Mutations in a nanobody directed at a RelE/ParE family toxin

The starting design is a nanobody (VHH) modelled against a type II toxin-antitoxin system RelE/ParE family toxin from Flavobacteriaceae. All structures and outcomes here are computed, and none rests on a binding measurement. Numbering is sequential along each chain rather than by an antibody scheme.

Target: MVYAIKLILDAHKDFKSAQNWYASISEELGNRFRQSVQEKVNLIAQNPYQFQKRHKELRMALVKRFPYAIYFITGTDQKRIVILAILHTKRNPKIPTSR

Starting design: QVQLQESGGGLVQAGGSLRLSCAASGRTFLIDAMGWFRQAPGKEREFVAAINWGNGNTNYADSVKGRFTISRDNAKNTVYLQMNSLKPEDTAVYYCAAFFTLGTVIVEEYWGQGTQVTVSS

Computed backbone of the complex, before any changes:
């Protein structure tokens, strides 16, 4: 079963900010970041439960080759995944819990 | 980063056929789906057809099923819309679109300038 993805506004802003940062270094690096995030989101959509909970229902998945993490929950209908944040791993881990 | 160029529009008599083309250029490896939308005067833009770039799966609006066929040429980064049995209600500006998605979410979208299709009775 493949889960539907929802990306809240703050998470969309997170993604654009990170992509723009890497793109300012090089276009290729920005594109690799986008691809790595897409690959991890696809894995989350296939099986969100392979990623362990960090706090209550909040789960975390690391973006391959980049110091970023995707924070998400499963929806109450168990058919949707809500991505709450895409943040540098050095950022405060409580940020996604307040979203 | 992705540019889209449509071609193949024009005037055709009802019952006739047209083939639209859309060539993508630039950083096309970022695209994971392409499709066609149309907008008739005074109406909202509506979905026509789409093709998944990776697996080739197609989707069609109910109003065009059986008459229109979307296909792709990976070597040329081009998608086609074969439009058969055209009706006056198919008259619209047809737009090519390309998408970058995260799961089911469209994150980036790219649009062509559109090509006019006019079907006379």
């Amino acid at each position: 079963m493949v889960y539907a993805i929802k990306l809240i506004l703050d998470a969309h802003k997170d993604f654009k900010s990170a992509q723009n940062w890497y793109a300012s270094i090089s276009e290729e690096l920005g594109n690799r970041f986008r691809q790595s995030v897409q690959e991890k989101v696809n894995l989350i959509a296939q099986n969100p439960y392979q990623f362990q909970k960090r706090h209550k229902e909040l789960r975390m998945a690391l973006v391959k080759r980049f110091p970023y993490a995707i924070y998400f929950i499963t929806g109450t209908d168990q058919k949707r995944i809500v991505i709450l944040a895409i943040l540098h791993t050095k950022r405060n881990p409580k940020i996604p819990t307040s979203r | 980063q992705v540019q889209l160029q449509e071609s193949g529009g024009g005037l055709v008599q009802a019952g006739g056929s047209l083939r639209l083309s859309c060539a993508a250029s630039g950083r096309t490896f970022l695209i994971d789906a392409m499709g066609w939308f149309r907008q008739a005067p005074g109406k909202e833009r509506e979905f026509v057809a789409a093709i998944n770039w990776g697996n080739g799966n197609t989707n069609y609006a109910d109003s065009v099923k059986g008459r229109f066929t979307i296909s792709r040429d990976n070597a040329k980064n081009t998608v086609y819309l074969q439009m058969n049995s055209l009706k006056p209600e198919d008259t619209a500006v047809y737009y090519c679109a390309a998408f970058f998605t995260l799961g089911t979410v469209i994150v980036e979208e790219y649009w062509g300038q559109g090509t006019q299709v006019t079907v006379s009775s």

From the binder's CDR3, Phe100, Leu102 and Val107 surround target Phe15, Thr104 and Val105 meet the target strand at Ile5, and Glu108 forms a salt bridge with target Arg34. The binder's CDR1 follows a target helix running from Glu27 past Gln38. Each trial mutates the binder and is compared with the template, the best design up to that point.

Trial 1. Introduced into the template, Phe29→His and Asp32→Glu produce a predicted loss in binding. In CDR1, Phe29 rests against target Asn31 and Asp32 hydrogen-bonds to target Gln38. The variant cannot be placed reliably, so its contacts are unknown. Either a more polar ring or a longer acid could be responsible.

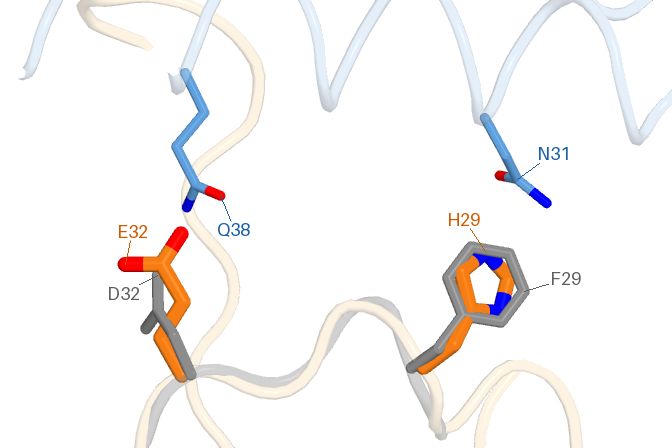
Phe29→His and Asp32→Glu overlaid on the template pose near target Asn31 and Gln38, with old side chains gray, new ones orange and target residues blue. Here and below, any dashes link polar atoms that lie close in one sampled model; the text follows the consensus of the predictions, so the two can differ.

Trial 2. The changes are Gly103→Ala and Val107→Ala, and the predicted verdict is destabilizing for binding. In CDR3, Gly103 grazes target Ile5, Val41 and Asn42, while Val107 lies against target Phe15. The variant's position is uncertain. A methyl at 103 may crowd the loop, or alanine at 107 may cover the aromatic ring less well.

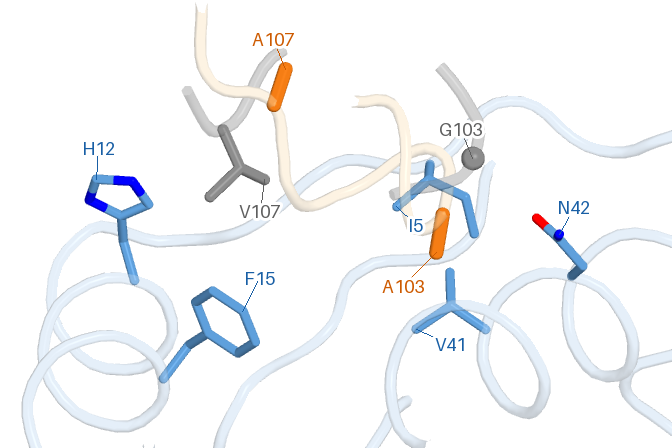
Gly103→Ala and Val107→Ala overlaid on the template pose, with target Ile5, His12, Phe15, Val41 and Asn42.

Trial 3. Glu108→Asp within CDR3 strongly favors predicted binding. Glutamate pairs with target Arg34 alone, whereas aspartate bridges both Lys16 and Arg34, suggesting that the shorter acid sits better between the two positive charges. CDR1 also adjusts: Phe29 reaches target Ala23, and Leu30 trades packing against target Asn31 for a backbone hydrogen bond to Arg34. Binder Arg27 loses its salt bridge with target Glu27. This variant becomes the template.

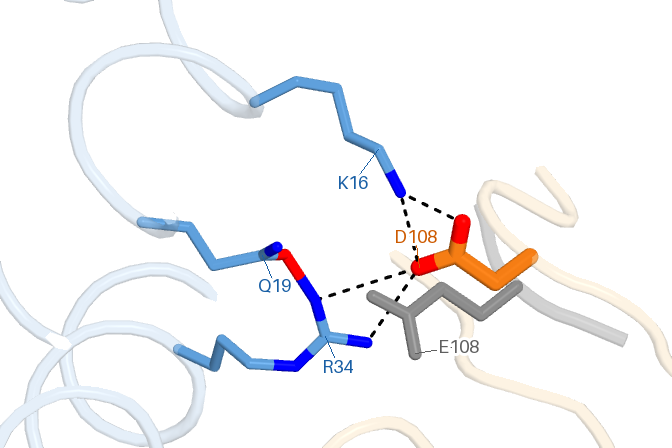
Glu108→Asp with target Lys16, Gln19 and Arg34.

Trial 4. Placed in the new template, Thr101→Asn produces a predicted loss in binding. Both CDR3 residues hydrogen-bond to target Gln38 through their backbone, so the local contact does not explain it. Elsewhere, CDR1 exchanges several contacts, losing the bond from Leu30 to target Arg34, and Val105 leaves target Lys6. Branched threonine may help shape the loop.

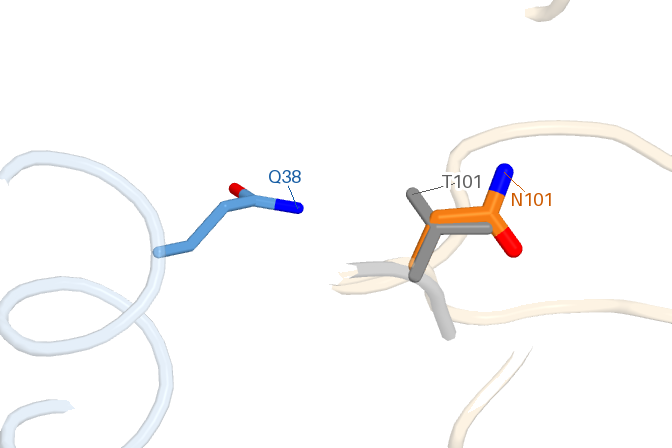
Thr101→Asn with target Gln38.

Trial 5. The change is Phe100→Trp, and it is computed to be strongly destabilizing for binding. The phenyl ring nestles among target Phe15, Arg34 and Gln38, and with tryptophan no dependable complex emerges. The larger indole probably exceeds the space between these helical residues.

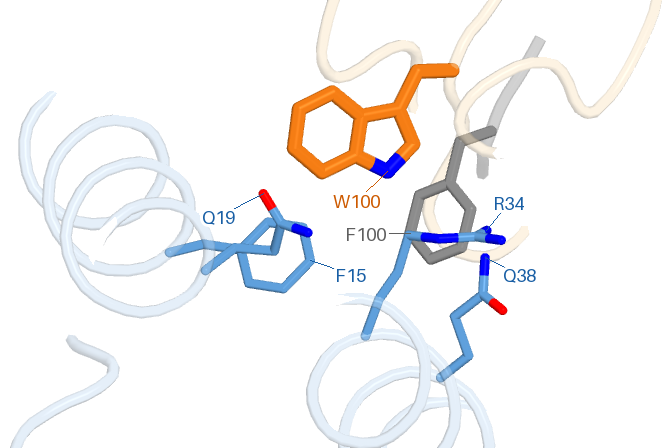
Phe100→Trp with target Phe15, Gln19, Arg34 and Gln38.

Trial 6. Leu102→Gln and Asp108→Asn within CDR3 strongly disfavor predicted binding. Leu102 fills a largely nonpolar patch formed by target Phe15, Val37, Gln38 and Val41, and Asp108 holds two salt bridges. The variant has no settled placement. Putting an amide in that patch and neutralizing the acid are both plausible costs, which this trial cannot separate.

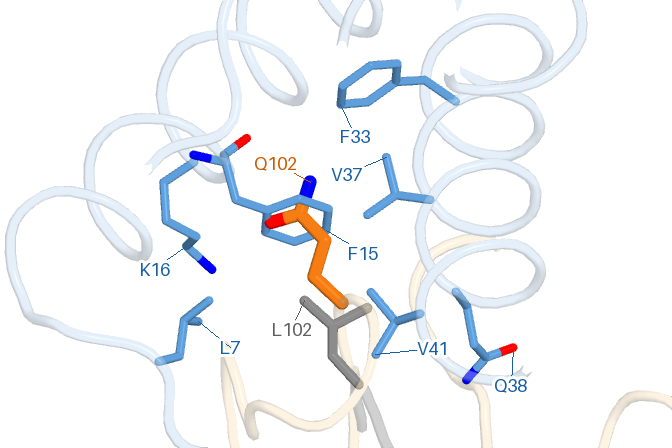
Leu102→Gln overlaid on the template pose, with target Leu7, Phe15, Lys16, Val37, Gln38 and Val41.

Trial 7. Introduced together, Leu30→Tyr and Gly103→Asn produce a large predicted loss in binding. Leu30 meets target Arg34 through both packing and a backbone hydrogen bond, and Gly103 lies close to the target surface. The resulting pose is unreliable. Both replacements add bulk and polarity, and either may obstruct the fit.

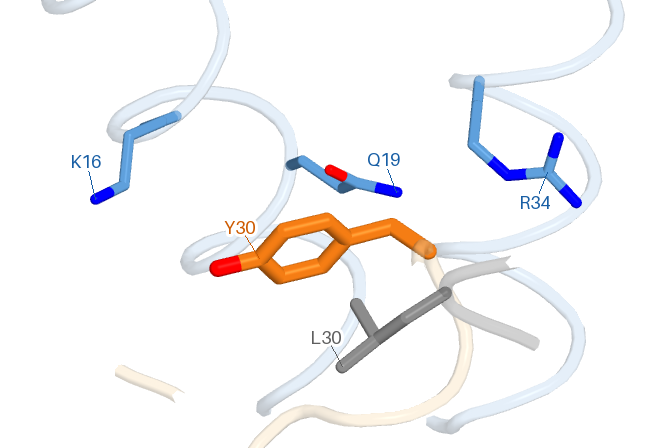
Leu30→Tyr with target Lys16, Gln19 and Arg34.

Trial 8. For Asp32→Thr, the predicted verdict is strongly destabilizing for binding. Aspartate hydrogen-bonds to target Gln38, and the threonine variant finds no well-defined position. Together with the glutamate result in trial 1, this suggests that both the carboxylate and its reach matter.

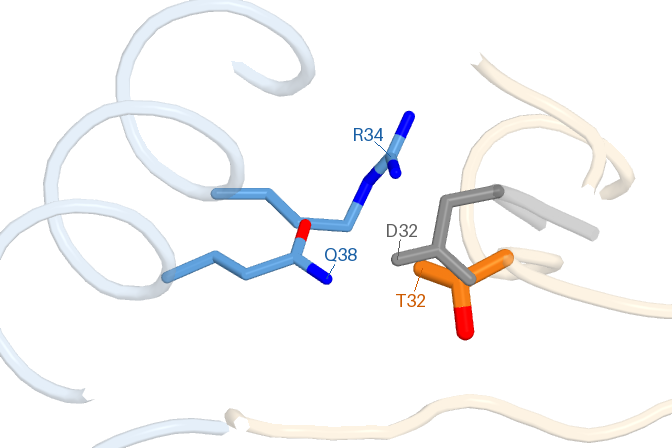
Asp32→Thr with target Arg34 and Gln38.

Trial 9. Phe100→Val and Thr104→Ile within CDR3 strongly disfavor modelled binding, leaving the variant's orientation in doubt. Valine offers less surface than phenylalanine to target Phe15, Arg34 and Gln38. Isoleucine lacks a hydroxyl to maintain threonine's hydrogen bond with the backbone of target Ile5. Either deficit could account for the result.

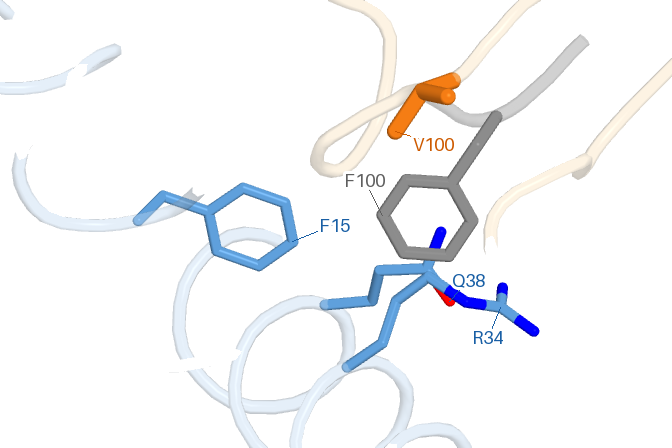
Phe100→Val with target Phe15, Arg34 and Gln38.

Trial 10. Introduced into the template, Leu30→Asp and Val105→Trp produce a large predicted loss in binding. No trustworthy pose results. Aspartate gives up the nonpolar surface that leucine presents to target Arg34, and its complementary charge brings no evident rescue. Tryptophan may be too bulky where valine lies along target Ile5 and Lys6.

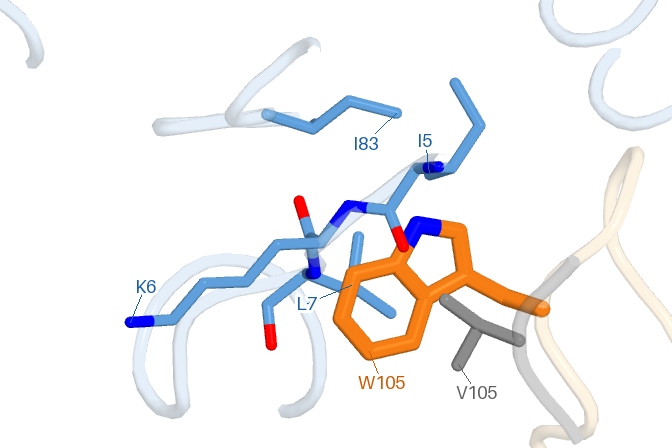
Val105→Trp overlaid on the template pose, with target Ile5, Lys6, Leu7 and Ile83.

Trial 11. The changes are Arg27→Ser and Ile31→Asp in CDR1, and they are predicted to destabilize binding. The original residues only brush target Ala23 and Arg34, respectively. Ser27 now hydrogen-bonds to target Asn31 and binder Tyr110 to target Arg34, while the new aspartate finds no lasting partner. These gains apparently fail to offset the loss of Phe29's packing against target Ala23 and Glu27 and of Leu30's backbone bond.

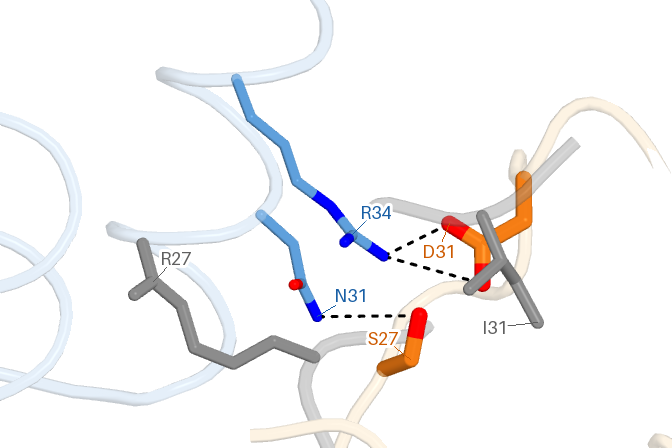
Arg27→Ser and Ile31→Asp, with the old binder overlaid on the new pose beside target Asn31 and Arg34.

Trial 12. Phe29→Thr and Leu30→Gln within CDR1 strongly disfavor predicted binding. In the template, these neighbors cover target Ala23, Glu27, Asn31 and Arg34, and both bond to Arg34 through their backbones. The variant's placement is unresolved. Making both side chains polar may leave too little nonpolar contact with the helix.

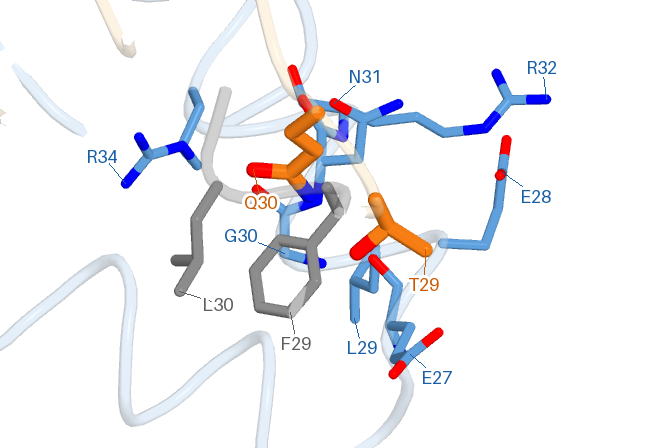
Phe29→Thr and Leu30→Gln overlaid on the template pose, with the target stretch from Glu27 to Arg32 and Arg34.

Trial 13. Introduced alone, Leu30→Ser produces a large predicted loss in binding, and the complex becomes uncertain. Serine could in principle keep the backbone bond to target Arg34, which points to leucine's aliphatic side chain as the important feature. The paired trials with tyrosine, aspartate and glutamine here agree with that reading.

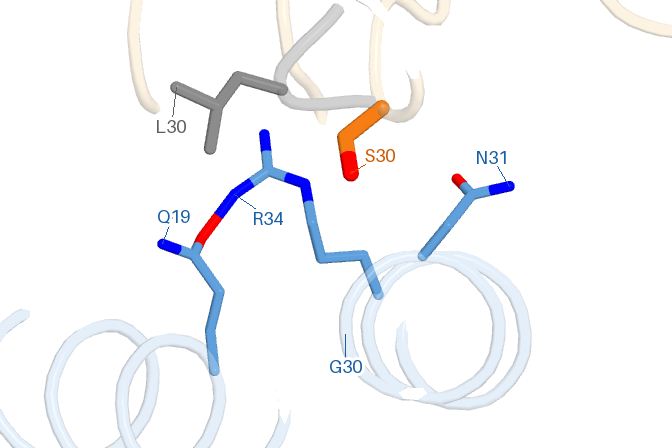
Leu30→Ser overlaid on the template pose, with target Gln19, Gly30, Asn31 and Arg34.

Trial 14. The changes are Phe29→Pro and Val105→Ala, and the predicted verdict is stabilizing for binding. Proline only skims the helix that phenylalanine covered, and alanine keeps target Ile5 but releases Lys6. However, binder Thr28 gains a backbone hydrogen bond to target Glu27. Leu30 shifts its packing from target Arg34 to Asn31 and adds a backbone bond there. Proline may hold CDR1 in a more suitable shape, although neither mutation is isolated. Both enter the template.

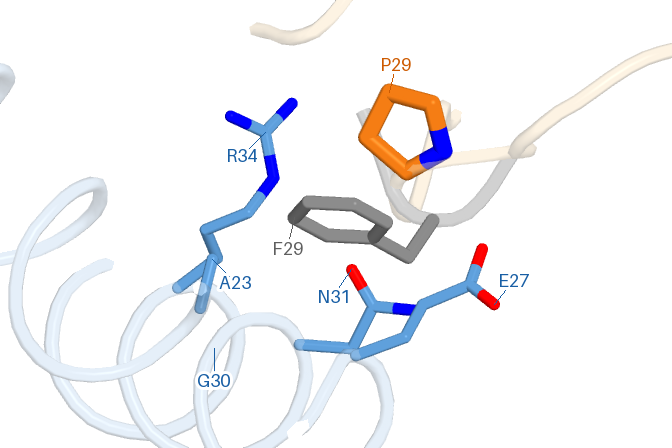
Phe29→Pro with target Ala23, Glu27, Gly30, Asn31 and Arg34.

Trial 15. Thr104→Tyr within CDR3 strongly disfavors predicted binding. Threonine sits against target Ala4 and hydrogen-bonds to the backbone of Ile5, whereas the tyrosine variant cannot be positioned with confidence. Tyrosine carries its hydroxyl much farther out, so this result and trial 9 suggest that the strand edge suits a short hydroxyl side chain.

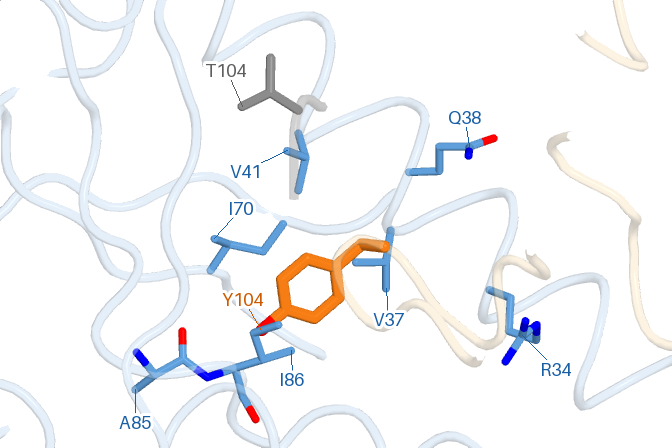
Thr104→Tyr overlaid on the template pose, with target Arg34, Val37, Gln38, Val41, Ile70, Ala85 and Ile86.

Trial 16. Introduced into the template, Arg27→Phe and Ala105→Val produce a predicted loss in binding. Phenylalanine leans on target Glu27, which arginine only grazed, and valine meets target Ile5 as alanine did. Thr28 loses its backbone bond, while Leu102 and Thr104 lose contact with target Leu7 and Ala4, respectively. Each larger nonpolar residue may displace its own loop, but their shares are unknown.

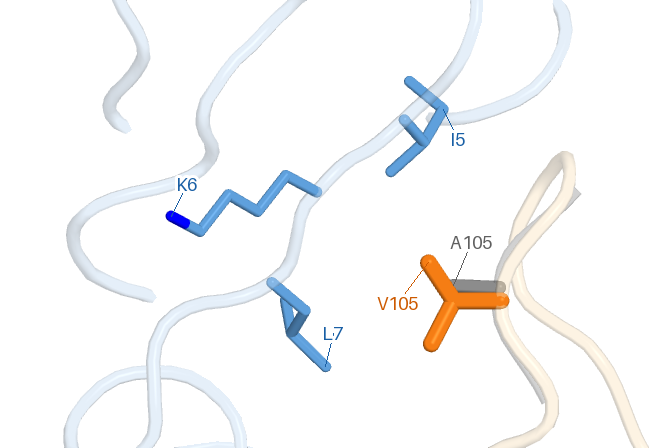
Ala105→Val with target Ile5, Lys6 and Leu7.

Trial 17. For Pro29→Lys and Tyr110→Gln, the computed verdict is strongly destabilizing for binding. Both original residues touch target Arg34 only lightly, and the variant yields no credible pose, so direct contacts explain little. Lysine removes proline's backbone restraint and may bring positive charge near that arginine, while the loss of tyrosine could unsettle the base of CDR3.

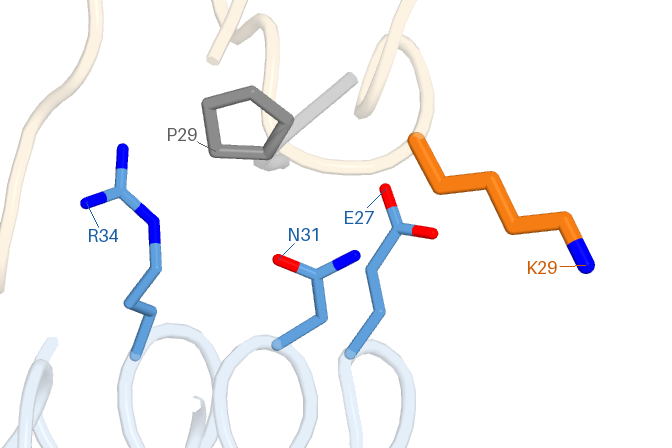
Pro29→Lys overlaid on the template pose, with target Glu27, Asn31 and Arg34.

Trial 18. Ala33→Thr in CDR1 and Trp53→Thr in CDR2 favor predicted binding. Neither position makes sustained target contact before or after. Leu30 regains its packing against target Arg34, while Leu102 loses target Phe15 and Val107 loses target Leu7. These shifts do not clearly explain the gain, which may arise indirectly through loop shape. Both mutations are retained.

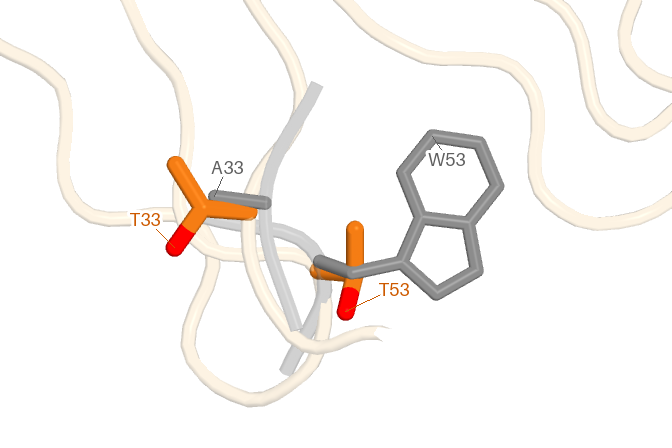
Ala33→Thr and Trp53→Thr, with no target residue near enough to be drawn.

The trial 18 variant is the best design overall, carrying Phe29→Pro, Ala33→Thr, Trp53→Thr, Val105→Ala and Glu108→Asp. Its predicted binding is far better than that of the starting design, and its interface is modelled with confidence.

Final design: QVQLQESGGGLVQAGGSLRLSCAASGRTPLIDTMGWFRQAPGKEREFVAAINTGNGNTNYADSVKGRFTISRDNAKNTVYLQMNSLKPEDTAVYYCAAFFTLGTAIVDEYWGQGTQVTVSS

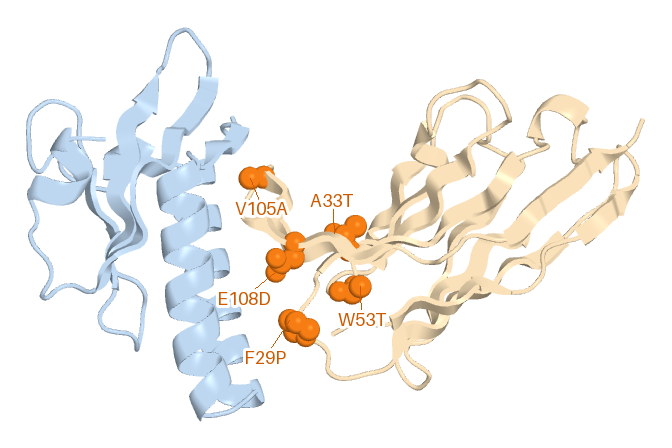
The final complex, with the target pale blue, the binder pale orange and side chains that differ from the start shown as orange spheres.

The predictions favor a binder with closely fitted side chains around target Phe15, Arg34 and Gln38. In CDR3, this means phenylalanine at 100, threonine at 101 and at 104, and aspartate at 108 to pair with target Lys16 and Arg34. Nonpolar Leu102 and Val107, with glycine at 103 and alanine at 105, complete that loop's interface, although these positions were tested only in combination. In CDR1, the predictions favor leucine at 30 against the target helix and aspartate at 32 for target Gln38, with proline at 29 supported as part of a pair. They argue against larger rings at 100 and 104, polar replacements at 30, and loss of the short acid at 32.